# Substitutions in a minibinder against an Oenococcus MerR-type domain

The surface this binder covered in the models was largely helical, a stretch of hydrophobic and aromatic side chains bordered by charged ones. It belonged to an HTH MerR-type domain-containing protein from Oenococcus. Every structure and binding outcome described here came from computation, not experiment.

Target sequence: MRMDEELKSRKVNELVDFQHIIHSMVKDDNVLIGISDLSDATGVSQTQLRYWLEKGYLKSRGTAKKKKFIYGTVFFVRMIKKYQDEGFTLASAVEHTKRHSTMIKAIKKMVFDRLENVQEEEKSTLIDLGVFDPQENKHLFASVTENGTKFELH

Starting binder, 70 residues: MPTEAERRRQREADRRILERVAQHIFGSQTDLTPEELRLGLRLFVALMAVFEGYDPEVAREAAEDFLRER

The binder's first helix ran past target D40, A41, I33 and V31, while its second reached target F18, Y71, K108 and F112. Each candidate was made from the current lead, initially the starting design, and compared with it.

## E36A

Put simply, E36A left predicted binding about where it was. Binder E36, in helix 2, had rested against target V16, whereas alanine made no lasting contact. That packing apparently contributed little, and the lead stayed as it was.

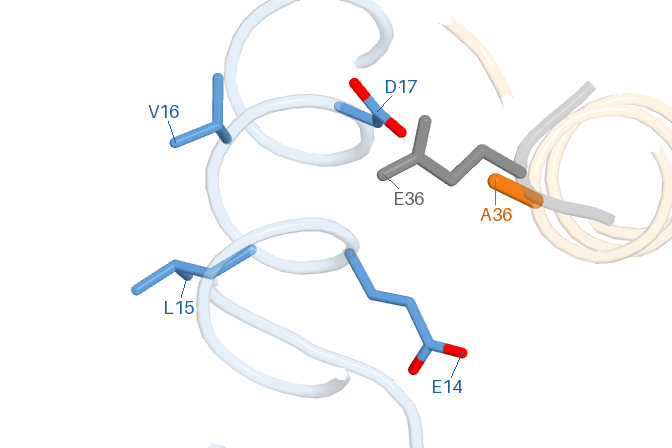
E36A near target V16 and D17, with the old side chain gray, the new one orange and target residues blue. Here and below, any dashes link polar atoms that lie close in one sampled model; some don't hold up in repeat predictions, and the text doesn't count them.

## E36R

E36R kept predicted affinity essentially unchanged. Arginine traded the contact with target V16 for packing and a salt bridge with target D17, and binder H24 picked up target N30. An exposed ion pair may barely repay the cost of displacing water. The substitution was not kept.

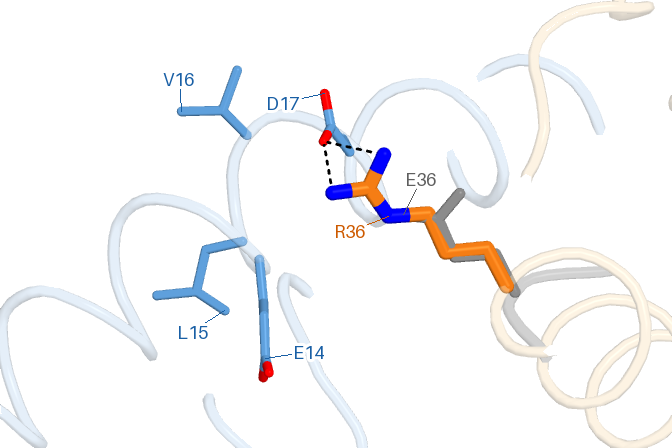
E36R beside target L15, V16 and D17.

## I17M

With I17M, the binder was predicted to hold the target far more loosely. Binder I17, in helix 1, had packed against target I33, but the methionine variant could not be placed reliably. A compact, branched side chain may fit here better than a long, flexible one, though no contacts could confirm it.

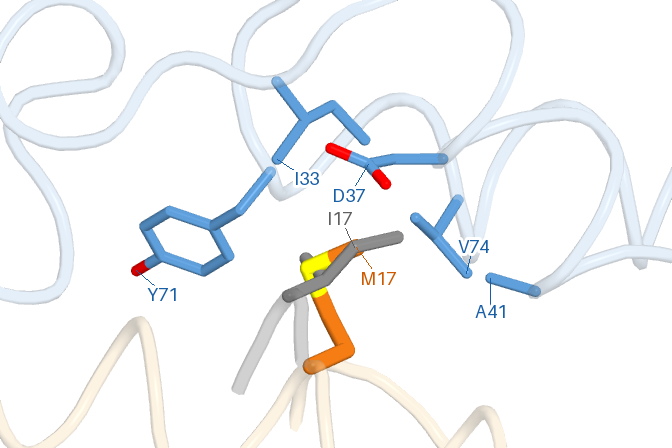
I17M among target I33, A41, Y71 and V74.

## Q10L

As far as predicted binding went, Q10L was strongly detrimental. Binder Q10, in helix 1, had only grazed target D40 through G43. Leucine packed against target A41 and T42, while binder R9 lost its contact with target D40. This edge may prefer a polar residue, but the contacts hardly explained so large a drop.

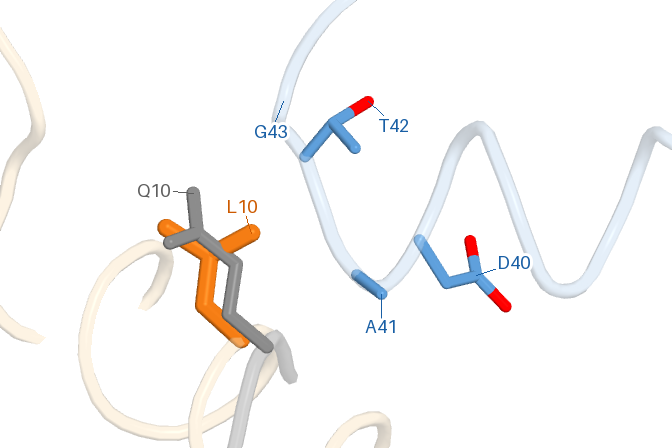
Q10L next to target D40, A41, T42 and G43.

## Q10L and R20Y

For Q10L with R20Y, computed affinity was far lower than the lead's, and no trustworthy pose emerged. In the lead, Q10 had skimmed the target, and R20, also in helix 1, had hydrogen-bonded to the backbone of target L32. Tyrosine might not reproduce that bond, but Q10L had already fared badly alone, so R20Y could not be judged separately.

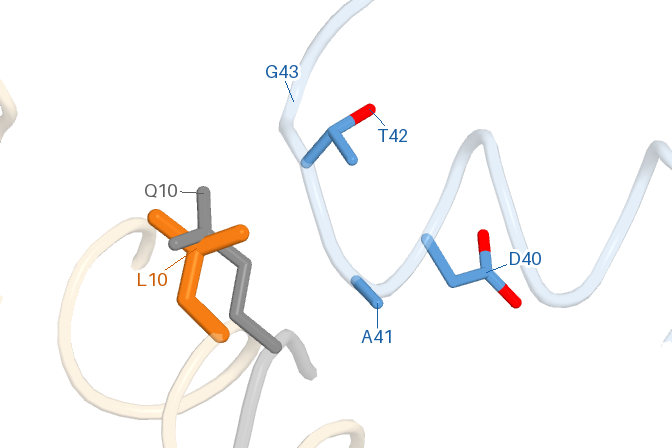
Q10L, from the paired candidate, beside target D40 through G43.

## R16N and L43Y

The R16N and L43Y variant showed poorer predicted binding. In helix 1, R16 had brushed target D37 and D40, and the shorter, neutral asparagine made no stable contact. In helix 2, L43 had packed against target F18 and I22. Tyrosine kept F18, lost I22, packed on target V118, and hydrogen-bonded to target N117 and the V118 backbone.

Binder H24 also gained target N30, and binder F44 and L47 gained target M25. These additions may not have offset losing a positive charge near acidic residues, or putting a hydroxyl into a hydrophobic site.

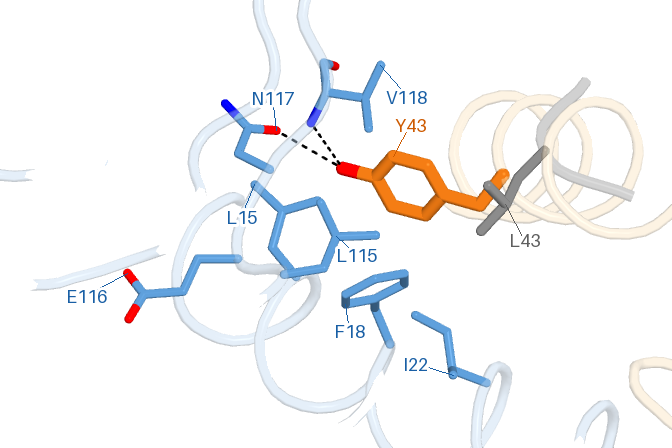
L43Y with target F18, I22, N117 and V118.

## R9E

In short, R9E weakened predicted binding. Binder R9, early in helix 1, had lain against target D40, which glutamate scarcely reached. Placing an acid beside an aspartate probably turned attraction into repulsion.

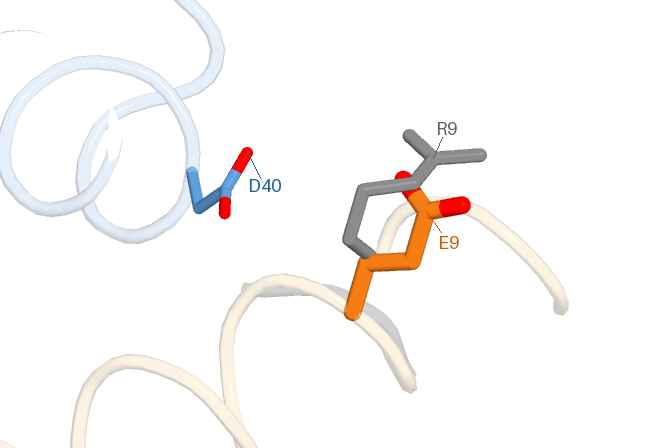
R9E opposite target D40.

## V21Y and M48F

Together, V21Y and M48F lowered predicted affinity. Tyrosine in helix 1 preserved valine's packing against target V31 and Y71 and added a hydrogen bond to the backbone of target D28. Phenylalanine in helix 2 met target Y71, as methionine had, and binder H24 gained target N30. The contacts offered no clear explanation, although the added rings might have crowded Y71.

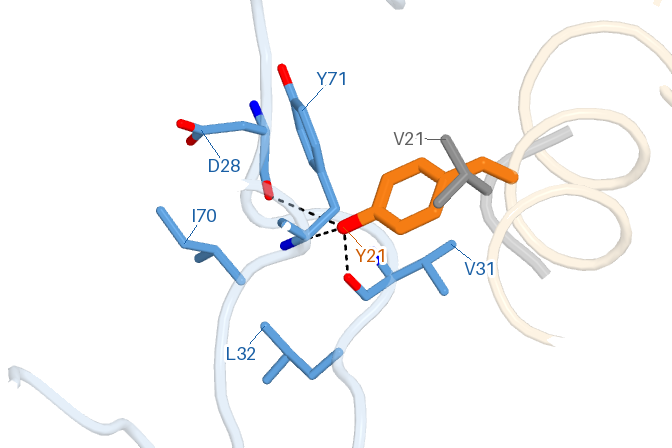
V21Y near target D28, V31 and Y71.

## Y54F

With Y54F, the binder was predicted to grip the target more tightly. Binder Y54, in the loop after helix 2, had made only glancing contact with target Y71, V74 and R78. Phenylalanine packed against Y71 and V74, and binder F44 and L47 gained target M25. Removing the hydroxyl probably let the ring settle onto this nonpolar patch without burying a polar group. This candidate became the current lead.

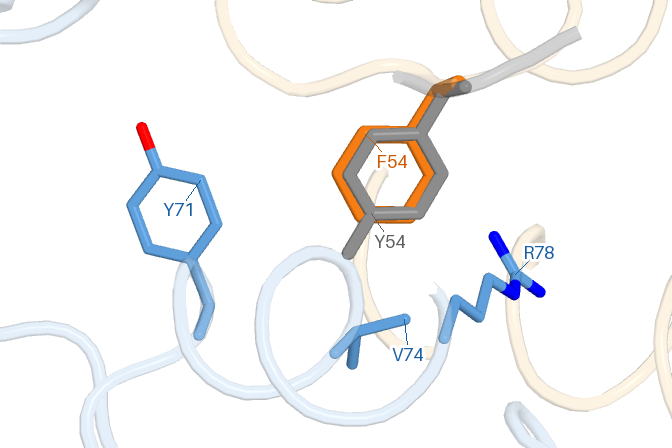
Y54F beside target Y71, V74 and R78.

## F26Y and F51W

For predicted binding, F26Y with F51W was detrimental. At the end of helix 1, tyrosine kept phenylalanine's contact with target I21, which binder I25 now also touched. In helix 2, F51 had packed against target I107, K108 and V111, and tryptophan lost I107. Binder E36 no longer sat near the like-charged target D17, yet the pair still did worse. The larger ring may have fitted poorly, but the added hydroxyl at position 26 could also have mattered.

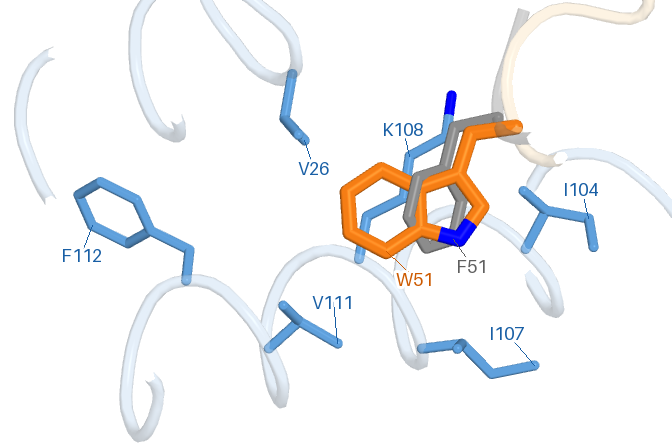
F51W near target I107, K108 and V111.

## D14Y and F51I

For D14Y with F51I, computed affinity fell far below the lead's. Tyrosine in helix 1 touched target A41 but gave up the salt bridge from binder D14 to target R78. Isoleucine at position 51 kept target K108 and lost I107 and V111.

Binder E52 also lost target Y71, while the backbone of binder G53 hydrogen-bonded to target R78 and binder F54 reached target F75. Losing both an ion pair and aromatic packing plausibly explained the fall, though their shares could not be separated.

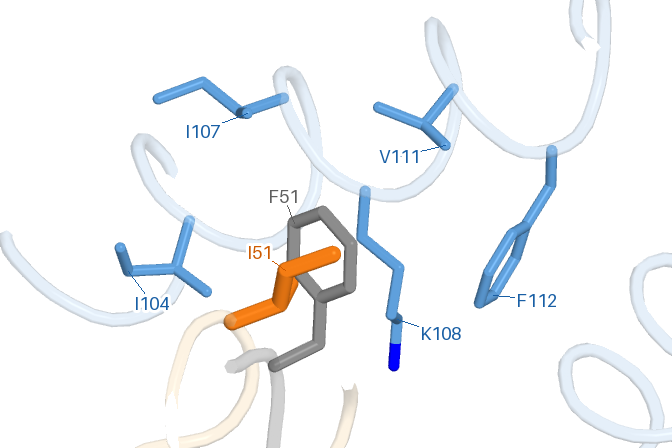
F51I facing target I107, K108 and V111.

## T3S

The T3S variant showed essentially unchanged predicted binding. Neither threonine nor serine in the N-terminal loop made sustained contact with the target. Binder E52 came near the like-charged target D28, with no evident cost. The Y54F design remained the lead.

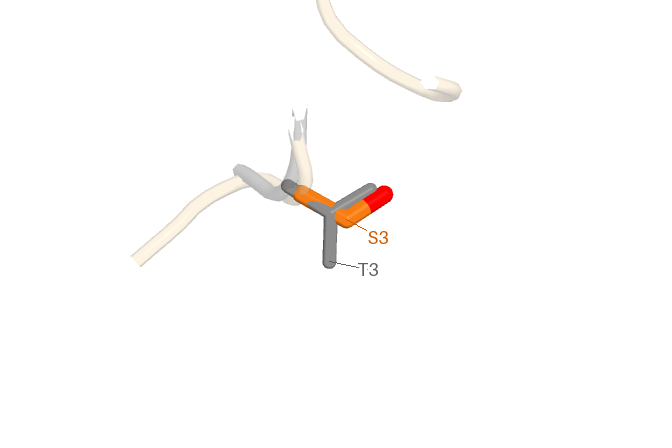
T3S, with no target residue close enough to be drawn.

## I25Y and L47E

Put simply, I25Y with L47E strengthened predicted binding. Tyrosine in helix 1 packed against target M25, as isoleucine had. In helix 2, L47 had touched target M25 and F112. Glutamate gave up M25, kept F112, and both packed and formed a salt bridge with target K108. Its methylenes could lie on nonpolar surface while its carboxylate met the lysine, a plausible advantage, although neither substitution was tested alone.

Binder I17 gained target Y71, binder H24 gained target K27, and binder F26 shifted from target I21 to S24. Binder F44 lost target M25, and binder E36 was no longer close to the like charge of target D17. Both substitutions joined Y54F in the current lead.

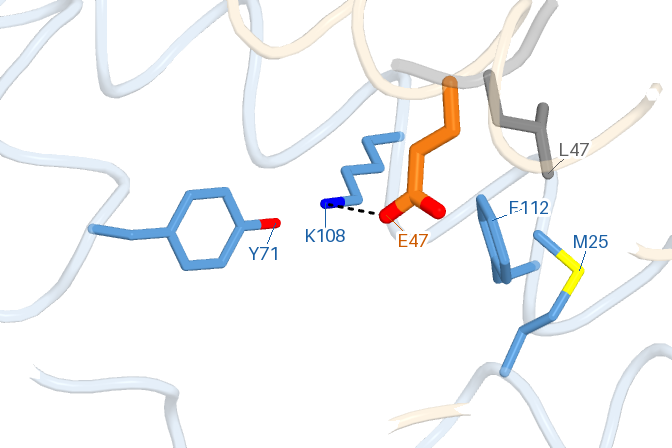
L47E with target M25, K108 and F112.

## L39I and F51L

L39I and F51L together reduced predicted affinity. Both sat in helix 2. Isoleucine kept leucine's contacts with target F18 and I21 and added V16. In this lead, F51 had packed against target I104, I107 and K108, and leucine lost I107. Binder Y25 gained a hydrogen bond to target Y71, while binder I17 lost its packing there.

Every replacement of F51 had lost target I107, suggesting that the phenyl ring fitted this site particularly well, though each had come with another substitution.

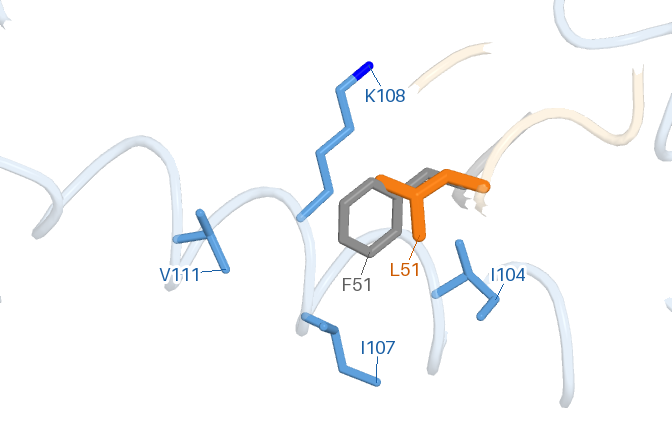
F51L near target I104, I107 and K108.

## H24W and F26L

With H24W and F26L, both late in helix 1, the modelled binder held the target more loosely. Tryptophan kept histidine's contact with target V31 but lost K27. Leucine retained none of phenylalanine's packing against target S24 and M25.

Binder Q29 gained a hydrogen bond to target H20, but binder L32 lost its packing on that residue, and binder I17 and F54 both lost target Y71. The pair seemed to have loosened the fit well beyond the substituted positions.

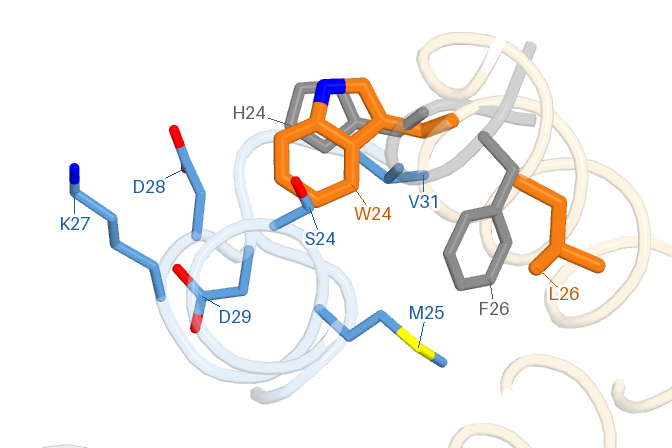
H24W and F26L with target S24, M25, K27 and V31.

## D31N and E47Y

For predicted binding, D31N with E47Y was strongly detrimental. Binder D31, in the loop between the helices, had hydrogen-bonded to target H20, whereas asparagine merely brushed target D17. Tyrosine at position 47 abandoned target F112 and the K108 salt bridge, instead packing against target M25 and V26 and hydrogen-bonding to the M25 backbone.

Binder I17, H24 and F26 lost target Y71, K27 and S24, respectively, while binder Y25, F26 and L39 gained target S24, I21 and E120. These contacts apparently could not replace those made by the acidic side chains.

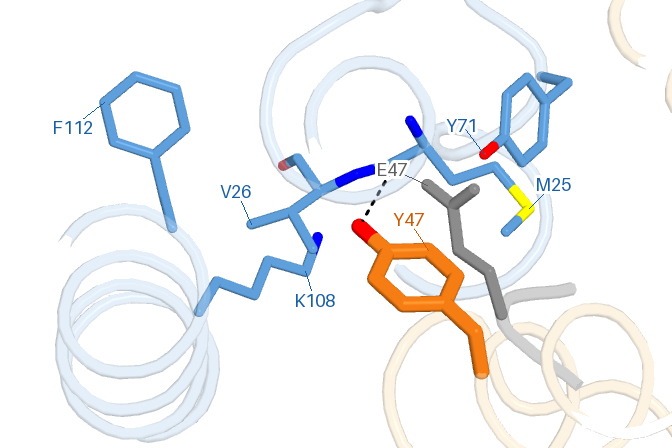
E47Y among target M25, V26, K108 and F112.

## The best design

The best design carried I25Y, L47E and Y54F. Its predicted binding was far better than the starting design's, and its interface was modelled with confidence.

Final sequence: MPTEAERRRQREADRRILERVAQHYFGSQTDLTPEELRLGLRLFVAEMAVFEGFDPEVAREAAEDFLRER

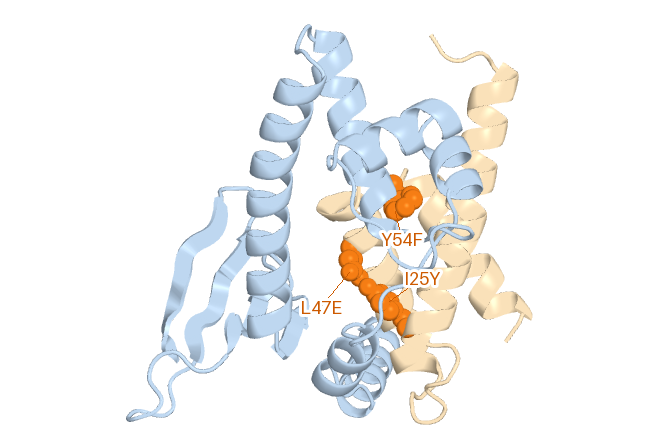
The whole final complex, with the target pale blue, the binder pale orange and side chains that differ from the start as orange spheres.

## What this target wants

The predictions favored close-fitting nonpolar side chains across the center. Binder I17, V21, M48 and F54 gathered around target Y71, with the clearest evidence for a branched residue at 17 and a ring without a hydroxyl at 54. Binder Y25 and F26 covered target M25, binder L39 and L43 met target F18, and binder F51 lay against target I104, I107 and K108.

Around these, the models favored complementary charge and hydrogen bonding: binder R9 and R16 by target D40, binder D14 by target R78, and binder E47 and E52 by target K108. Binder R20 bonded to the target L32 backbone, and binder D31 to target H20. Positions 3 and 36 tolerated the changes tried.

The predictions argued against an acid at binder position 9, leucine at 10 and methionine at 17. Less directly, since these changes came in pairs, they discouraged replacing F51, crowding target Y71 with larger rings, or trading salt bridges for aromatic bulk. Added contacts alone did not reliably improve predicted binding.